Minibinder design against a nuclear transport factor 2 family protein

The target was a nuclear transport factor 2 family protein from Burkholderia multivorans.

Target sequence: MSIRTPAIDDIQAVLNHYVDAVLHGKADLVRPLFHPQALMSGYMNGHLVLGTPAPFLADVEHGPAQATLPHGYCARVLSIDVHGETATALLAEDRISVGQPDGSRIVVDIVDSFHLLHIKDRWLIVSKLFHHDPA

Starting binder sequence: SNKPVTITKGDIKEIERILSKVPEEIKEQVLNLFKNPKVNSLGGYKIALAWAPNFLQDYPEIYKELEEFVKKISQ

In silico complex, binder last:
């Protein structure tokens, strides 16, 4: 390859696609960023959640696209750390509308902690650890 | 079809029936997923179904019944 393509640039691209898909409600574009066996766990508005990306992906698909809402969703990559074929990344998502297990929607700030693996020339999200904060 | 589907009392009663075999606390948690208003009634059921494994980890056959019911009402 004549152009340098470091793992950090590749992971930044994964996070950019993730944000774009969330912003525009494009579940088919965010779903393949997750490994099929990925876990998603955290504190959802004070409640412990241990699970998979399925509720998040369903919310992207069937909930409102962030771009159609008046809250001003924005996202920032806080860090990317690469160790061989593994990586961690932090993504801050401000003023995001999210569906809750009780069926309600709230607007929160989230810091997502991703674990990624380099598998067959792709960086895939295998874990998303999250915490909801008041927006 | 993306046509809105209204959540009915009959739909909730059927979900209650499917959940009749799980412990009451789990039944209440799962039932609450389906009772609240959503952006879109069918989309709301699909979001609720995606949350259900969080509570039904030990009851995969019950989850399968819920999945089939959501599939049925989406026709």
């Amino acid at each position: 390859m004549s152009i340098r393509t470091p793992a950090i640039d590749d992971i930044q691209a994964v996070l950019n696609h993730y944000v774009d898909a969330v912003l525009h409600g494009k579940a088919d574009l965010v779903r393949p960023l997750f490994h099929p066996q990925a876990l998603m766990s955290g504190y959802m508005n004070g409640h412990l959640v241990l699970g998979t990306p399925a509720p998040f992906l369903a919310d992207v698909e069937h909930g409102p696209a962030q771009a159609t809402l008046p809250h001003g969703y924005c996202a920032r990559v806080l860090s990317i750390d690469v160790h061989g074929e593994t990586a961690t990344a932090l993504l801050a998502e401000d003023r995001i509308s999210v569906g809750q297990p009780d069926g309600s929607r709230i607007v929160v700030d989230i810091v997502d902690s991703f674990h990624l693996l380099h598998i067959k020339d792709r960086w895939l999200i295998v874990s998303k650890l999250f915490h909801h904060d008041p927006a | 079809s993306n046509k809105p589907v209204t959540i009915t009392k009959g739909d909730i009663k059927e979900i209650e029936r499917i959940l009749s075999k799980v412990p009451e606390e789990i039944k209440e948690q799962v039932l609450n997923l389906f009772k609240n208003p959503k952006v879109n009634s069918l989309g709301g059921y699909k979001i609720a179904l995606a949350w259900a494994p969080n509570f039904l980890q030990d009851y995969p056959e019950i989850y399968k019944e819920l999945e089939e019911f959501v599939k049925k009402i989406s026709q």

All structures were computed models of the binder with the target, and all binding outcomes were predicted from them rather than measured.

The first trial made Asn36→Ser, Lys38→Gly and Tyr45→Ile in the binder and gave a gain in predicted affinity. The starting design could not be placed reliably on the target, but now loop residue Ser36 lay against target Asp102 and hydrogen-bonded to its backbone. Gly38 and Ile45 made no consistent contact, though any of the mutations could have contributed. This variant became the working design.

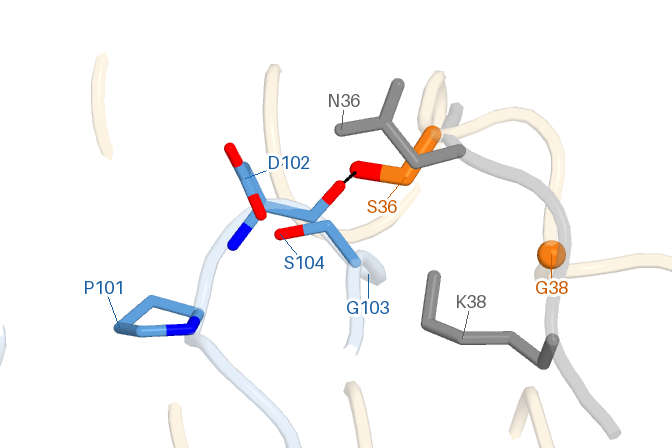
Asn36→Ser and Lys38→Gly, with old side chains in gray, new ones in orange, and target Pro101, Asp102, Gly103 and Ser104 in blue. Here and below, any dashes link polar atoms that lie close in one sampled model; some don't hold up in repeat predictions, and the text doesn't count them.

Given Leu33→Met and Pro53→Phe, modeled binding rose sharply. Met33 rested on target Pro101 as leucine had, and Phe53 grazed target Thr52 and Ala54, where proline had made no steady contact. Binder Asn54 newly met target Gly51 and hydrogen-bonded to the backbone and side chain of Thr52, while binder Ser1 and Gln57 lost hydrogen bonds to target His62 and Leu50, respectively. Removing a proline may have settled the binder's third helix, but neither mutation was tested alone. Both were carried forward.

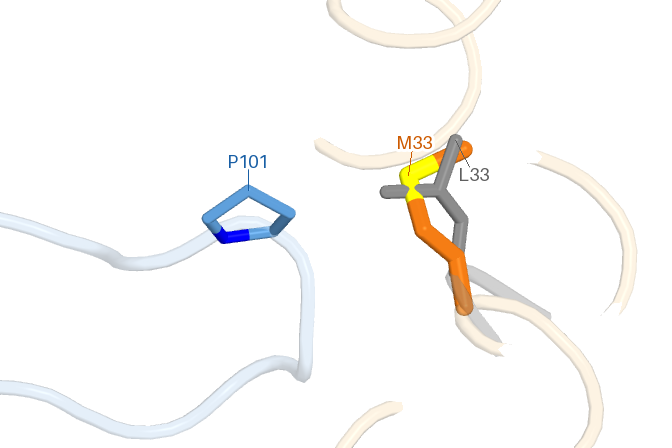
Leu33→Met beside target Pro101.

Ile47→Pro with Asn54→Gln greatly impaired predicted binding. Ile47 had sat against target Ala58, Asp59 and His62, and Asn54 had bonded to target Thr52, but the variant found no reliable placement. Proline may have distorted the helix, and the longer glutamine may have overshot its partner. The working design was unchanged.

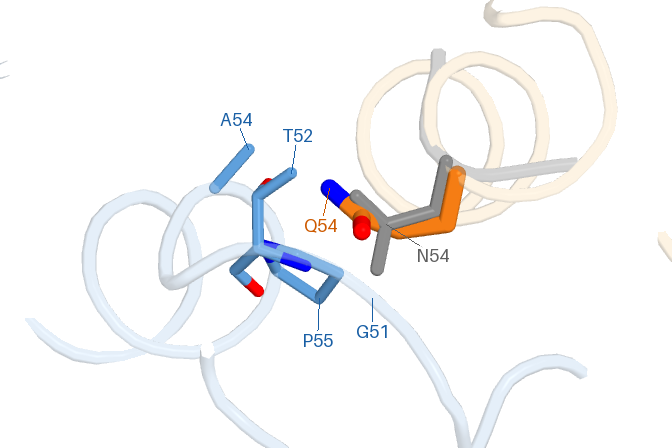
Asn54→Gln laid onto the working design's pose, with target Gly51, Thr52, Ala54 and Pro55.

Met33→Val, Lys46→Ser and Asn54→Thr were predicted to make binding much weaker and were dropped. Val33 still met target Pro101, and Ser46 still met target His62. Thr54, however, only brushed the target and lacked asparagine's hydrogen bonds to Thr52, a plausible source of the loss. New hydrogen bonds from binder Ser36 and Gln57 to the target backbone did not compensate, nor did binder Phe55 reaching Pro101.

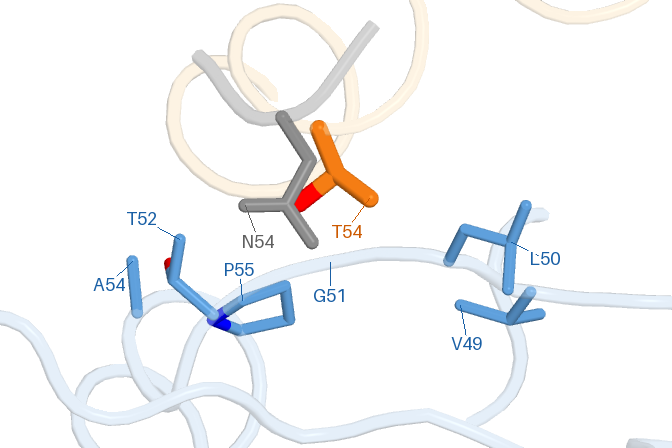
Asn54→Thr with target Val49, Leu50, Gly51, Thr52 and Pro55.

Gly44→Lys, modeled against the target, gave a gain in affinity and joined the working design. The glycine, in the third helix, had made no lasting contact. Lysine lightly touched target Gly103, and binder Val39 came to rest on target Asp102. Lysine favors a helix more than glycine does, so the benefit may have come from steadying the helix and its neighboring loop.

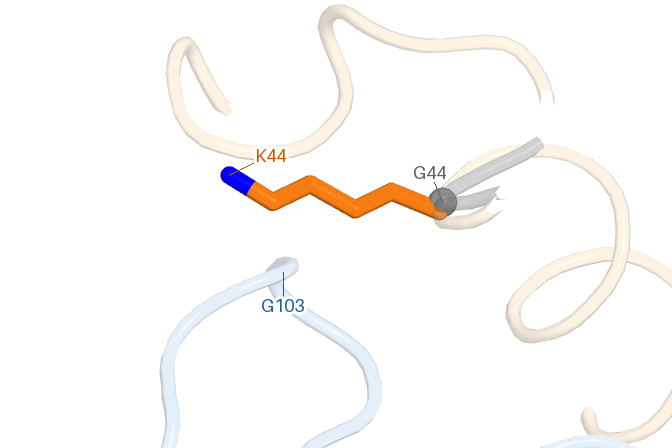
Gly44→Lys near target Gly103.

With Phe53→Tyr and Asn54→Phe, predicted binding dropped steeply, and neither was kept. Tyr53 sat more firmly on target Ala54, while Phe54 spread over target Val49, Leu50, Gly51 and Pro55. A phenyl ring cannot replace an amide's hydrogen bonds, and those to target Thr52 disappeared, as did the contact between binder Trp51 and Val49.

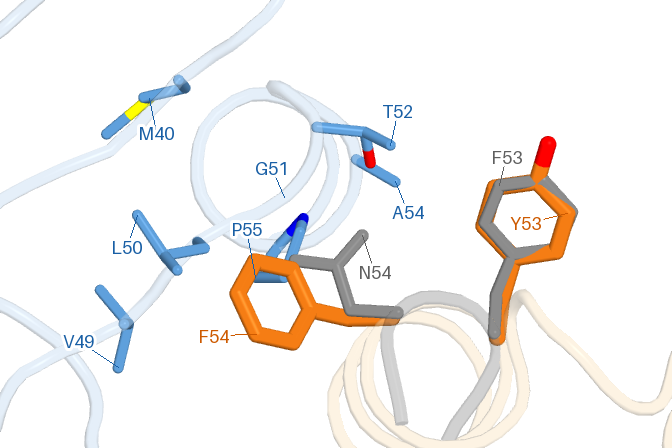
Asn54→Phe and Phe53→Tyr with target Val49 through Thr52, Ala54 and Pro55.

Ser36→His, Val39→Tyr and Ile47→Gln together severely impaired computed binding and were discarded. His36 stayed on target Asp102, and Tyr39 added hydrogen bonds to the target backbone at Gln100, Pro101 and Gly103. Gln47 kept target Ala58 and His62 but lost Asp59, while binder Trp51 traded target Val49 for Gln100. Losing nonpolar packing may have outweighed the new hydrogen bonds, although the mutations' effects could not be separated.

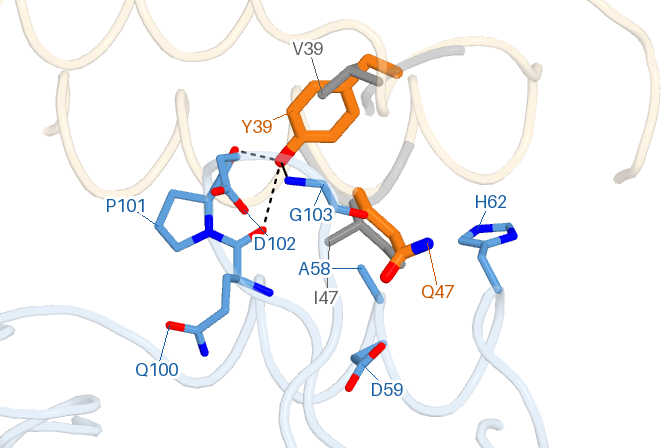
Ile47→Gln and Val39→Tyr with target Ala58, Asp59, His62 and Gln100 through Gly103.

The prediction for Lys46→Glu, Trp51→Arg and Gln57→Met was far weaker binding, so the working design stood. Lys46 had leaned on target His62, Trp51 had nestled among target Met44, Val49, Pro55 and Pro101, and Gln57 had only skimmed the surface. The variant had no dependable bound arrangement. Putting charged arginine into that nonpolar patch was a likely cause, though not an isolated one.

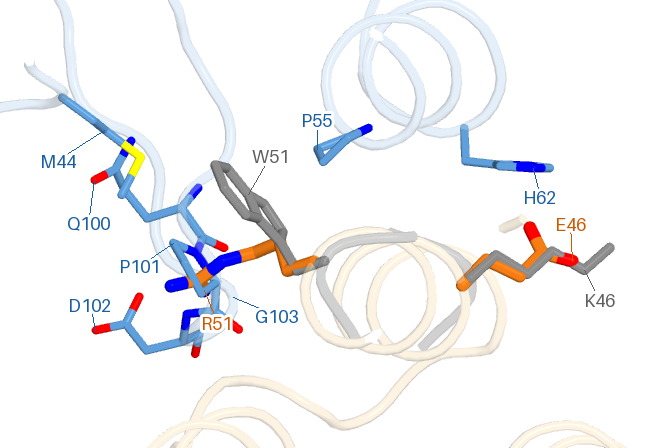
Trp51→Arg and Lys46→Glu laid onto the working design's pose, with target Met44, Pro55, His62 and Pro101.

Ala50→Pro produced a large loss in predicted affinity and was set aside. The binder's alanine had fitted against target Ala54, and with proline the complex could no longer be modeled with confidence. Proline lacks the backbone hydrogen that a helix relies on, so it probably disturbed the segment carrying binder Ile47, Trp51 and Asn54.

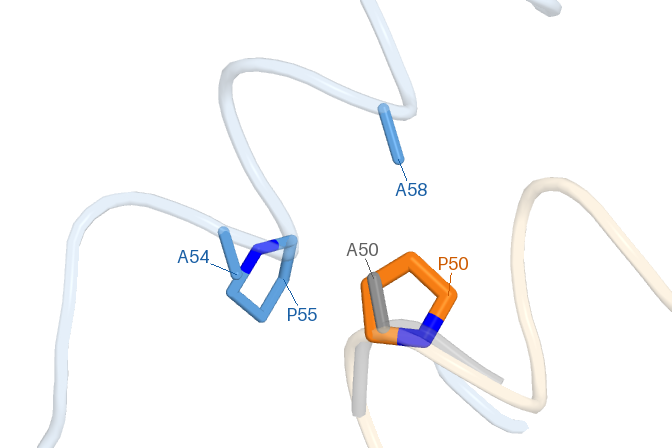
Ala50→Pro laid onto the working design's pose, with target Ala54, Pro55 and Ala58.

Given Ser36→Lys, modeled binding fell, and serine was retained. Both residues lay against target Asp102, but lysine showed no salt bridge despite its opposite charge. The contacts did not explain the loss.

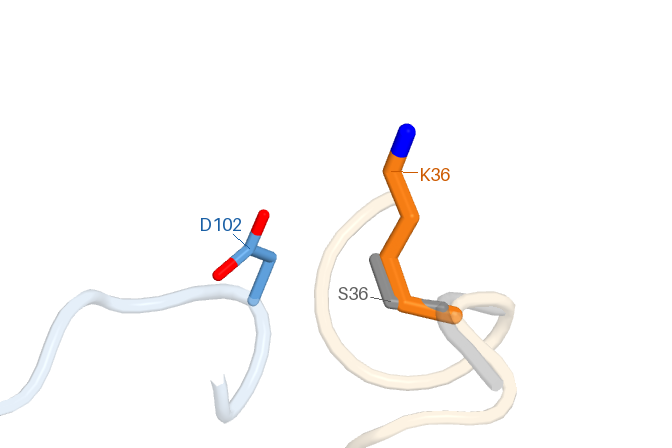
Ser36→Lys beside target Asp102.

Ser36→Glu strongly impaired predicted binding and was also dropped. Glutamate kept the contact with target Asp102 but brought a negative charge close to it. Repulsion could explain why it fared worse than lysine, and the two results together suggested that this loop position suited a small, neutral residue.

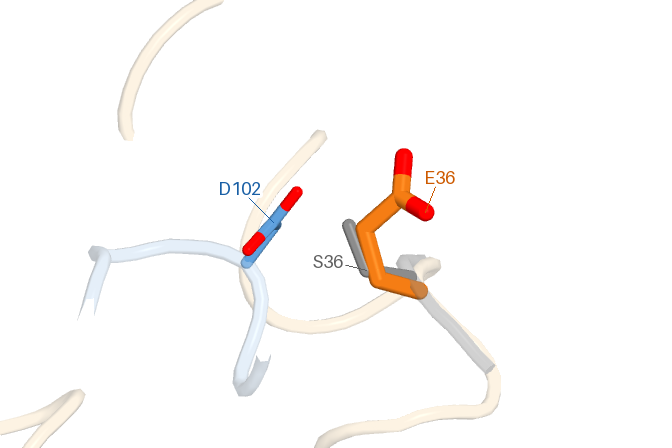
Ser36→Glu beside target Asp102.

Ile47→Phe was predicted to make binding weaker and was not adopted. The ring kept target Ala58 and Asp59 and reached Pro55, Gly99 and Gln100, but gave up His62. Touching more of the target did not help, perhaps because compact, branched isoleucine fitted the target helix better.

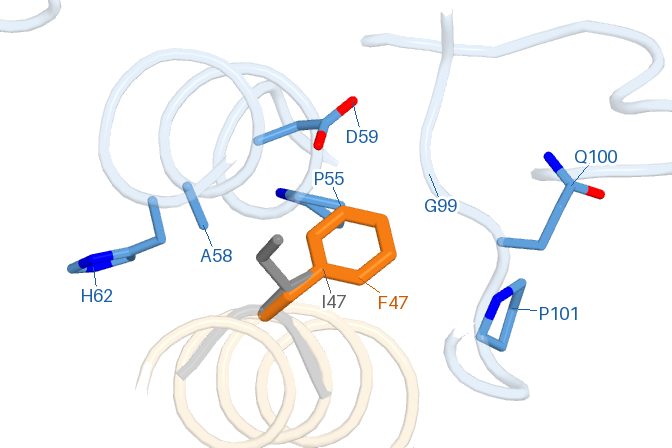
Ile47→Phe with target Pro55, Ala58, Asp59, His62, Gly99 and Gln100.

The variant with Ile47→Arg and Phe53→Leu showed a large loss in computed affinity and went no further. No convincing docked arrangement remained. Phe53 had been marginal to the interface, whereas Ile47 had lain along the target helix, so the long, charged arginine was the likelier cause, even with target Asp59 nearby as a possible partner.

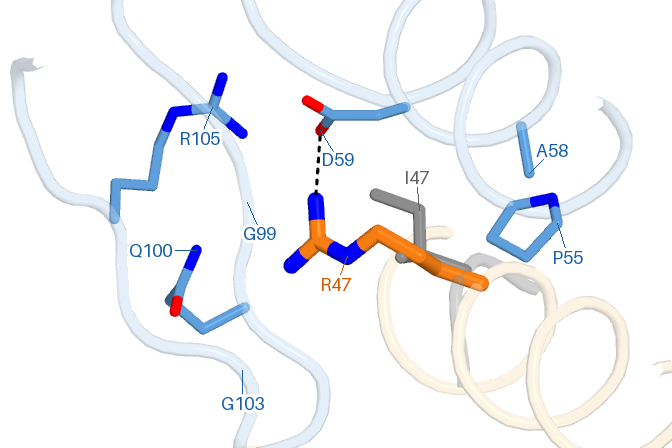
Ile47→Arg with target Pro55, Ala58, Asp59, Gln100 and Arg105.

With Phe53→Tyr alone, predicted binding stayed about level, and phenylalanine remained in the working design. A glancing contact with target Thr52 and Ala54 became firmer packing on Ala54, to no clear benefit. Since the added hydroxyl was tolerated, the earlier loss from Phe53→Tyr with Asn54→Phe pointed to the replacement of Asn54.

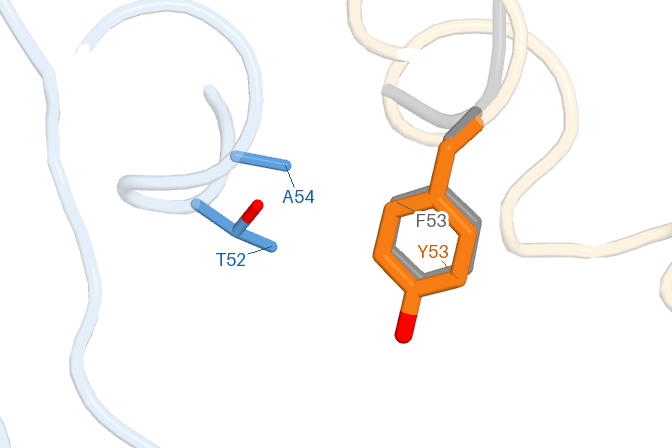
Phe53→Tyr with target Thr52 and Ala54.

Lys46→Arg with Trp51→Leu badly impaired modeled binding, and both were rejected. The binder, which had touched target His62 through Lys46 and the nonpolar patch through Trp51, lost its well-defined placement. Arginine preserved the charge, so suspicion fell on leucine, which is hydrophobic but probably too small to span target Met44, Val49, Pro55 and Pro101.

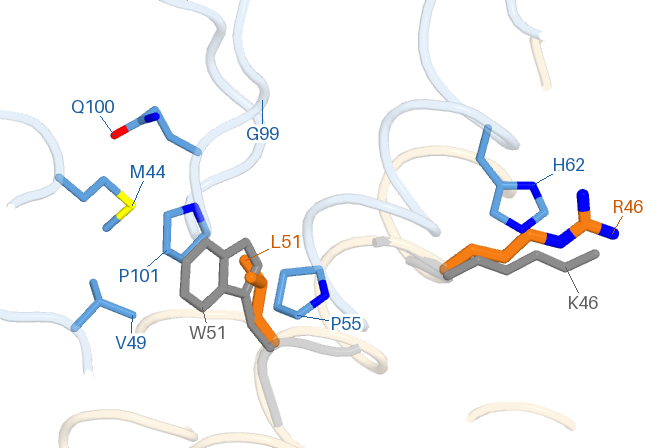
Trp51→Leu and Lys46→Arg laid onto the working design's pose, with target Met44, Val49, Pro55, His62 and Pro101.

Ser1→Ala and Asn54→Glu made binding much weaker in the prediction and were not kept. Ala1 grazed target His62 just as serine had. Glu54 preserved the hydrogen bonds to target Thr52, and binder Ser36 gained one to the backbone of target Asp102, but binder Ala50 came off target Ala54. Hydrogen bonding alone was apparently not enough: glutamate's extra length may have shifted the helix, or its charge may have been costly to bury.

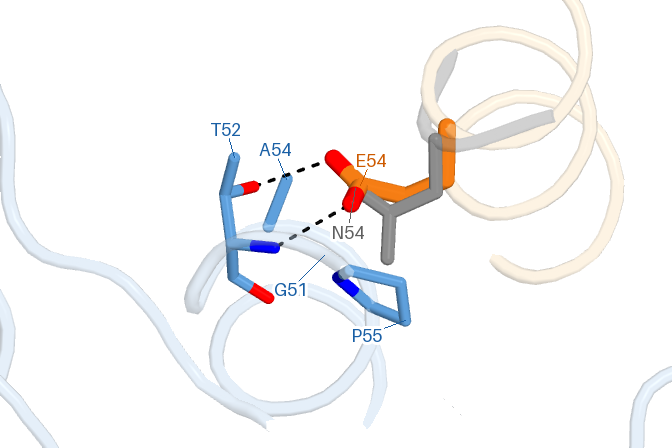
Asn54→Glu with target Gly51, Thr52, Ala54 and Pro55.

Trp51→Tyr and Asn54→Tyr brought a large loss in predicted affinity, leaving the working design as it was. Tyr51 kept much of the nonpolar patch, added target Gln100 and bonded to the backbone of Gly99, but missed Val49. Tyr54 bonded to the backbone of target Leu50 instead of to Thr52 and left Pro55. Binder Ala50 again lost target Ala54, suggesting that the new bonds came with a poorer seating of the helix.

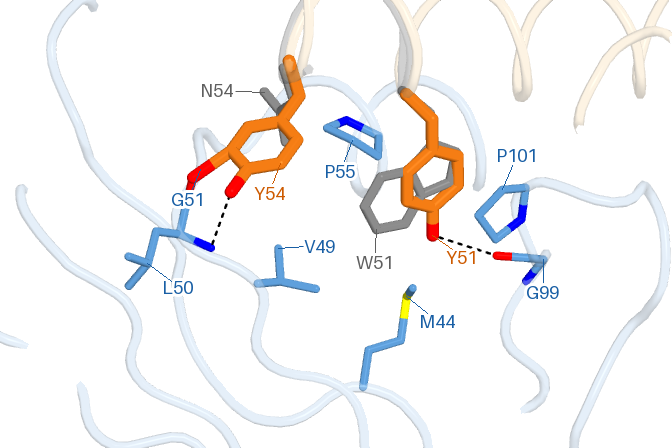
Trp51→Tyr and Asn54→Tyr with target Met44, Val49, Leu50, Pro55, Gly99 and Pro101.

Given Ser36→Asn, Ile45→Leu and Phe53→Gln, computed binding dropped, and none was retained. Asn36 still lay on target Asp102, Leu45 made no steady contact, like isoleucine before it, and Gln53 brushed target Ala54 but no longer Thr52. Binder Gln57 gained a hydrogen bond to the backbone of target Leu50. These small shifts offered no clear explanation.

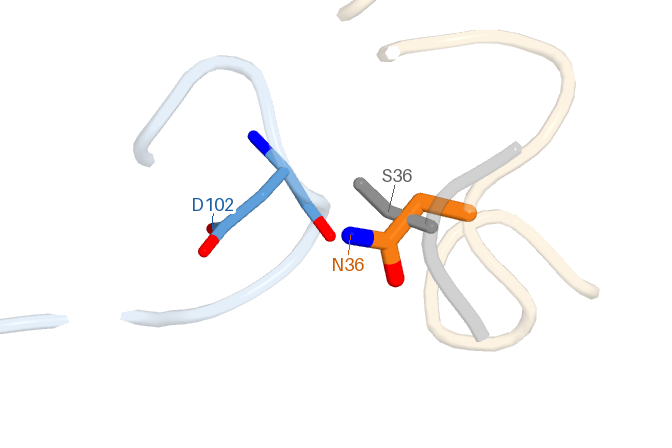
Ser36→Asn beside target Asp102.

Ala50→Glu greatly impaired predicted binding and was not taken forward. Where alanine had touched only target Ala54, glutamate also pressed against Pro55 and Ala58. This nonpolar face of the target helix offered a carboxylate no charged partner and probably too little room.

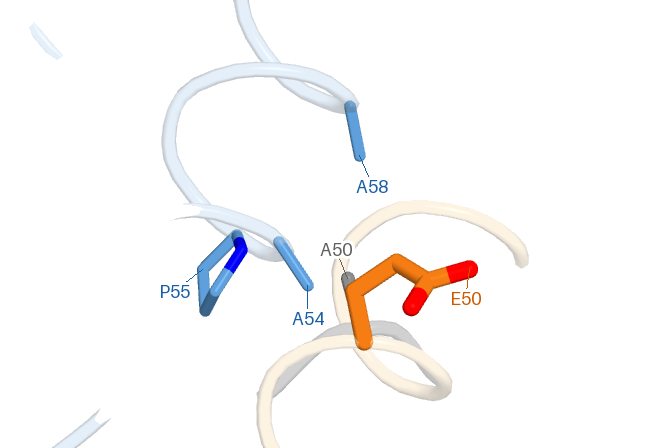
Ala50→Glu with target Ala54, Pro55 and Ala58.

The best design overall was the one reached in the fifth trial, carrying Leu33→Met, Asn36→Ser, Lys38→Gly, Gly44→Lys, Tyr45→Ile and Pro53→Phe. It had a confidently modeled interface and was predicted to bind far better than the start.

Final binder sequence: SNKPVTITKGDIKEIERILSKVPEEIKEQVLNMFKSPGVNSLGKIKIALAWAFNFLQDYPEIYKELEEFVKKISQ

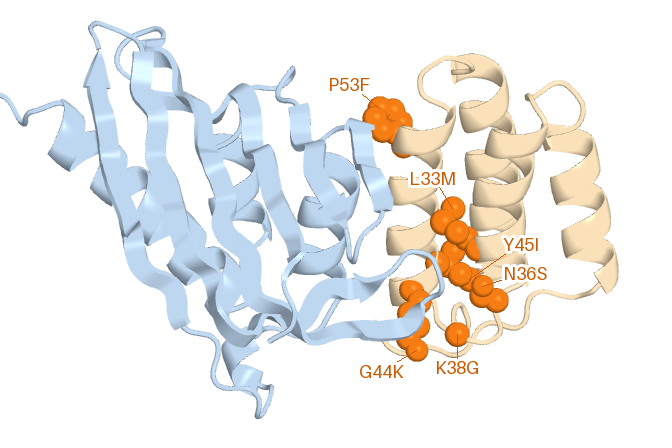
The whole final complex, with the target in pale blue, the binder in pale orange and side chains that differ from the start as orange spheres.

The predictions favored an interface carried by the binder's third helix. They preferred a large aromatic Trp51 across target Met44, Val49, Pro55 and Pro101; a short, neutral Asn54 hydrogen-bonded to target Thr52; a branched, nonpolar Ile47 against target Ala58, Asp59 and His62; and a small Ala50 facing target Ala54. The evidence for Trp51 came only from combined mutations. Around this core, a small, uncharged Ser36 was favored beside target Asp102. Binder Met33, Val39 and Lys46 met target Pro101, Asp102 and His62, respectively, though none was varied alone. At the binder's edge, lysine did better than glycine at position 44, and phenylalanine and tyrosine served about equally at 53.

The predictions argued against proline in the third helix, a charge of either sign at binder position 36, bulkier or charged residues at 47 and 50, and every replacement tried for Trp51 or Asn54. Extra contacts and hydrogen bonds did not make up for disturbing that core.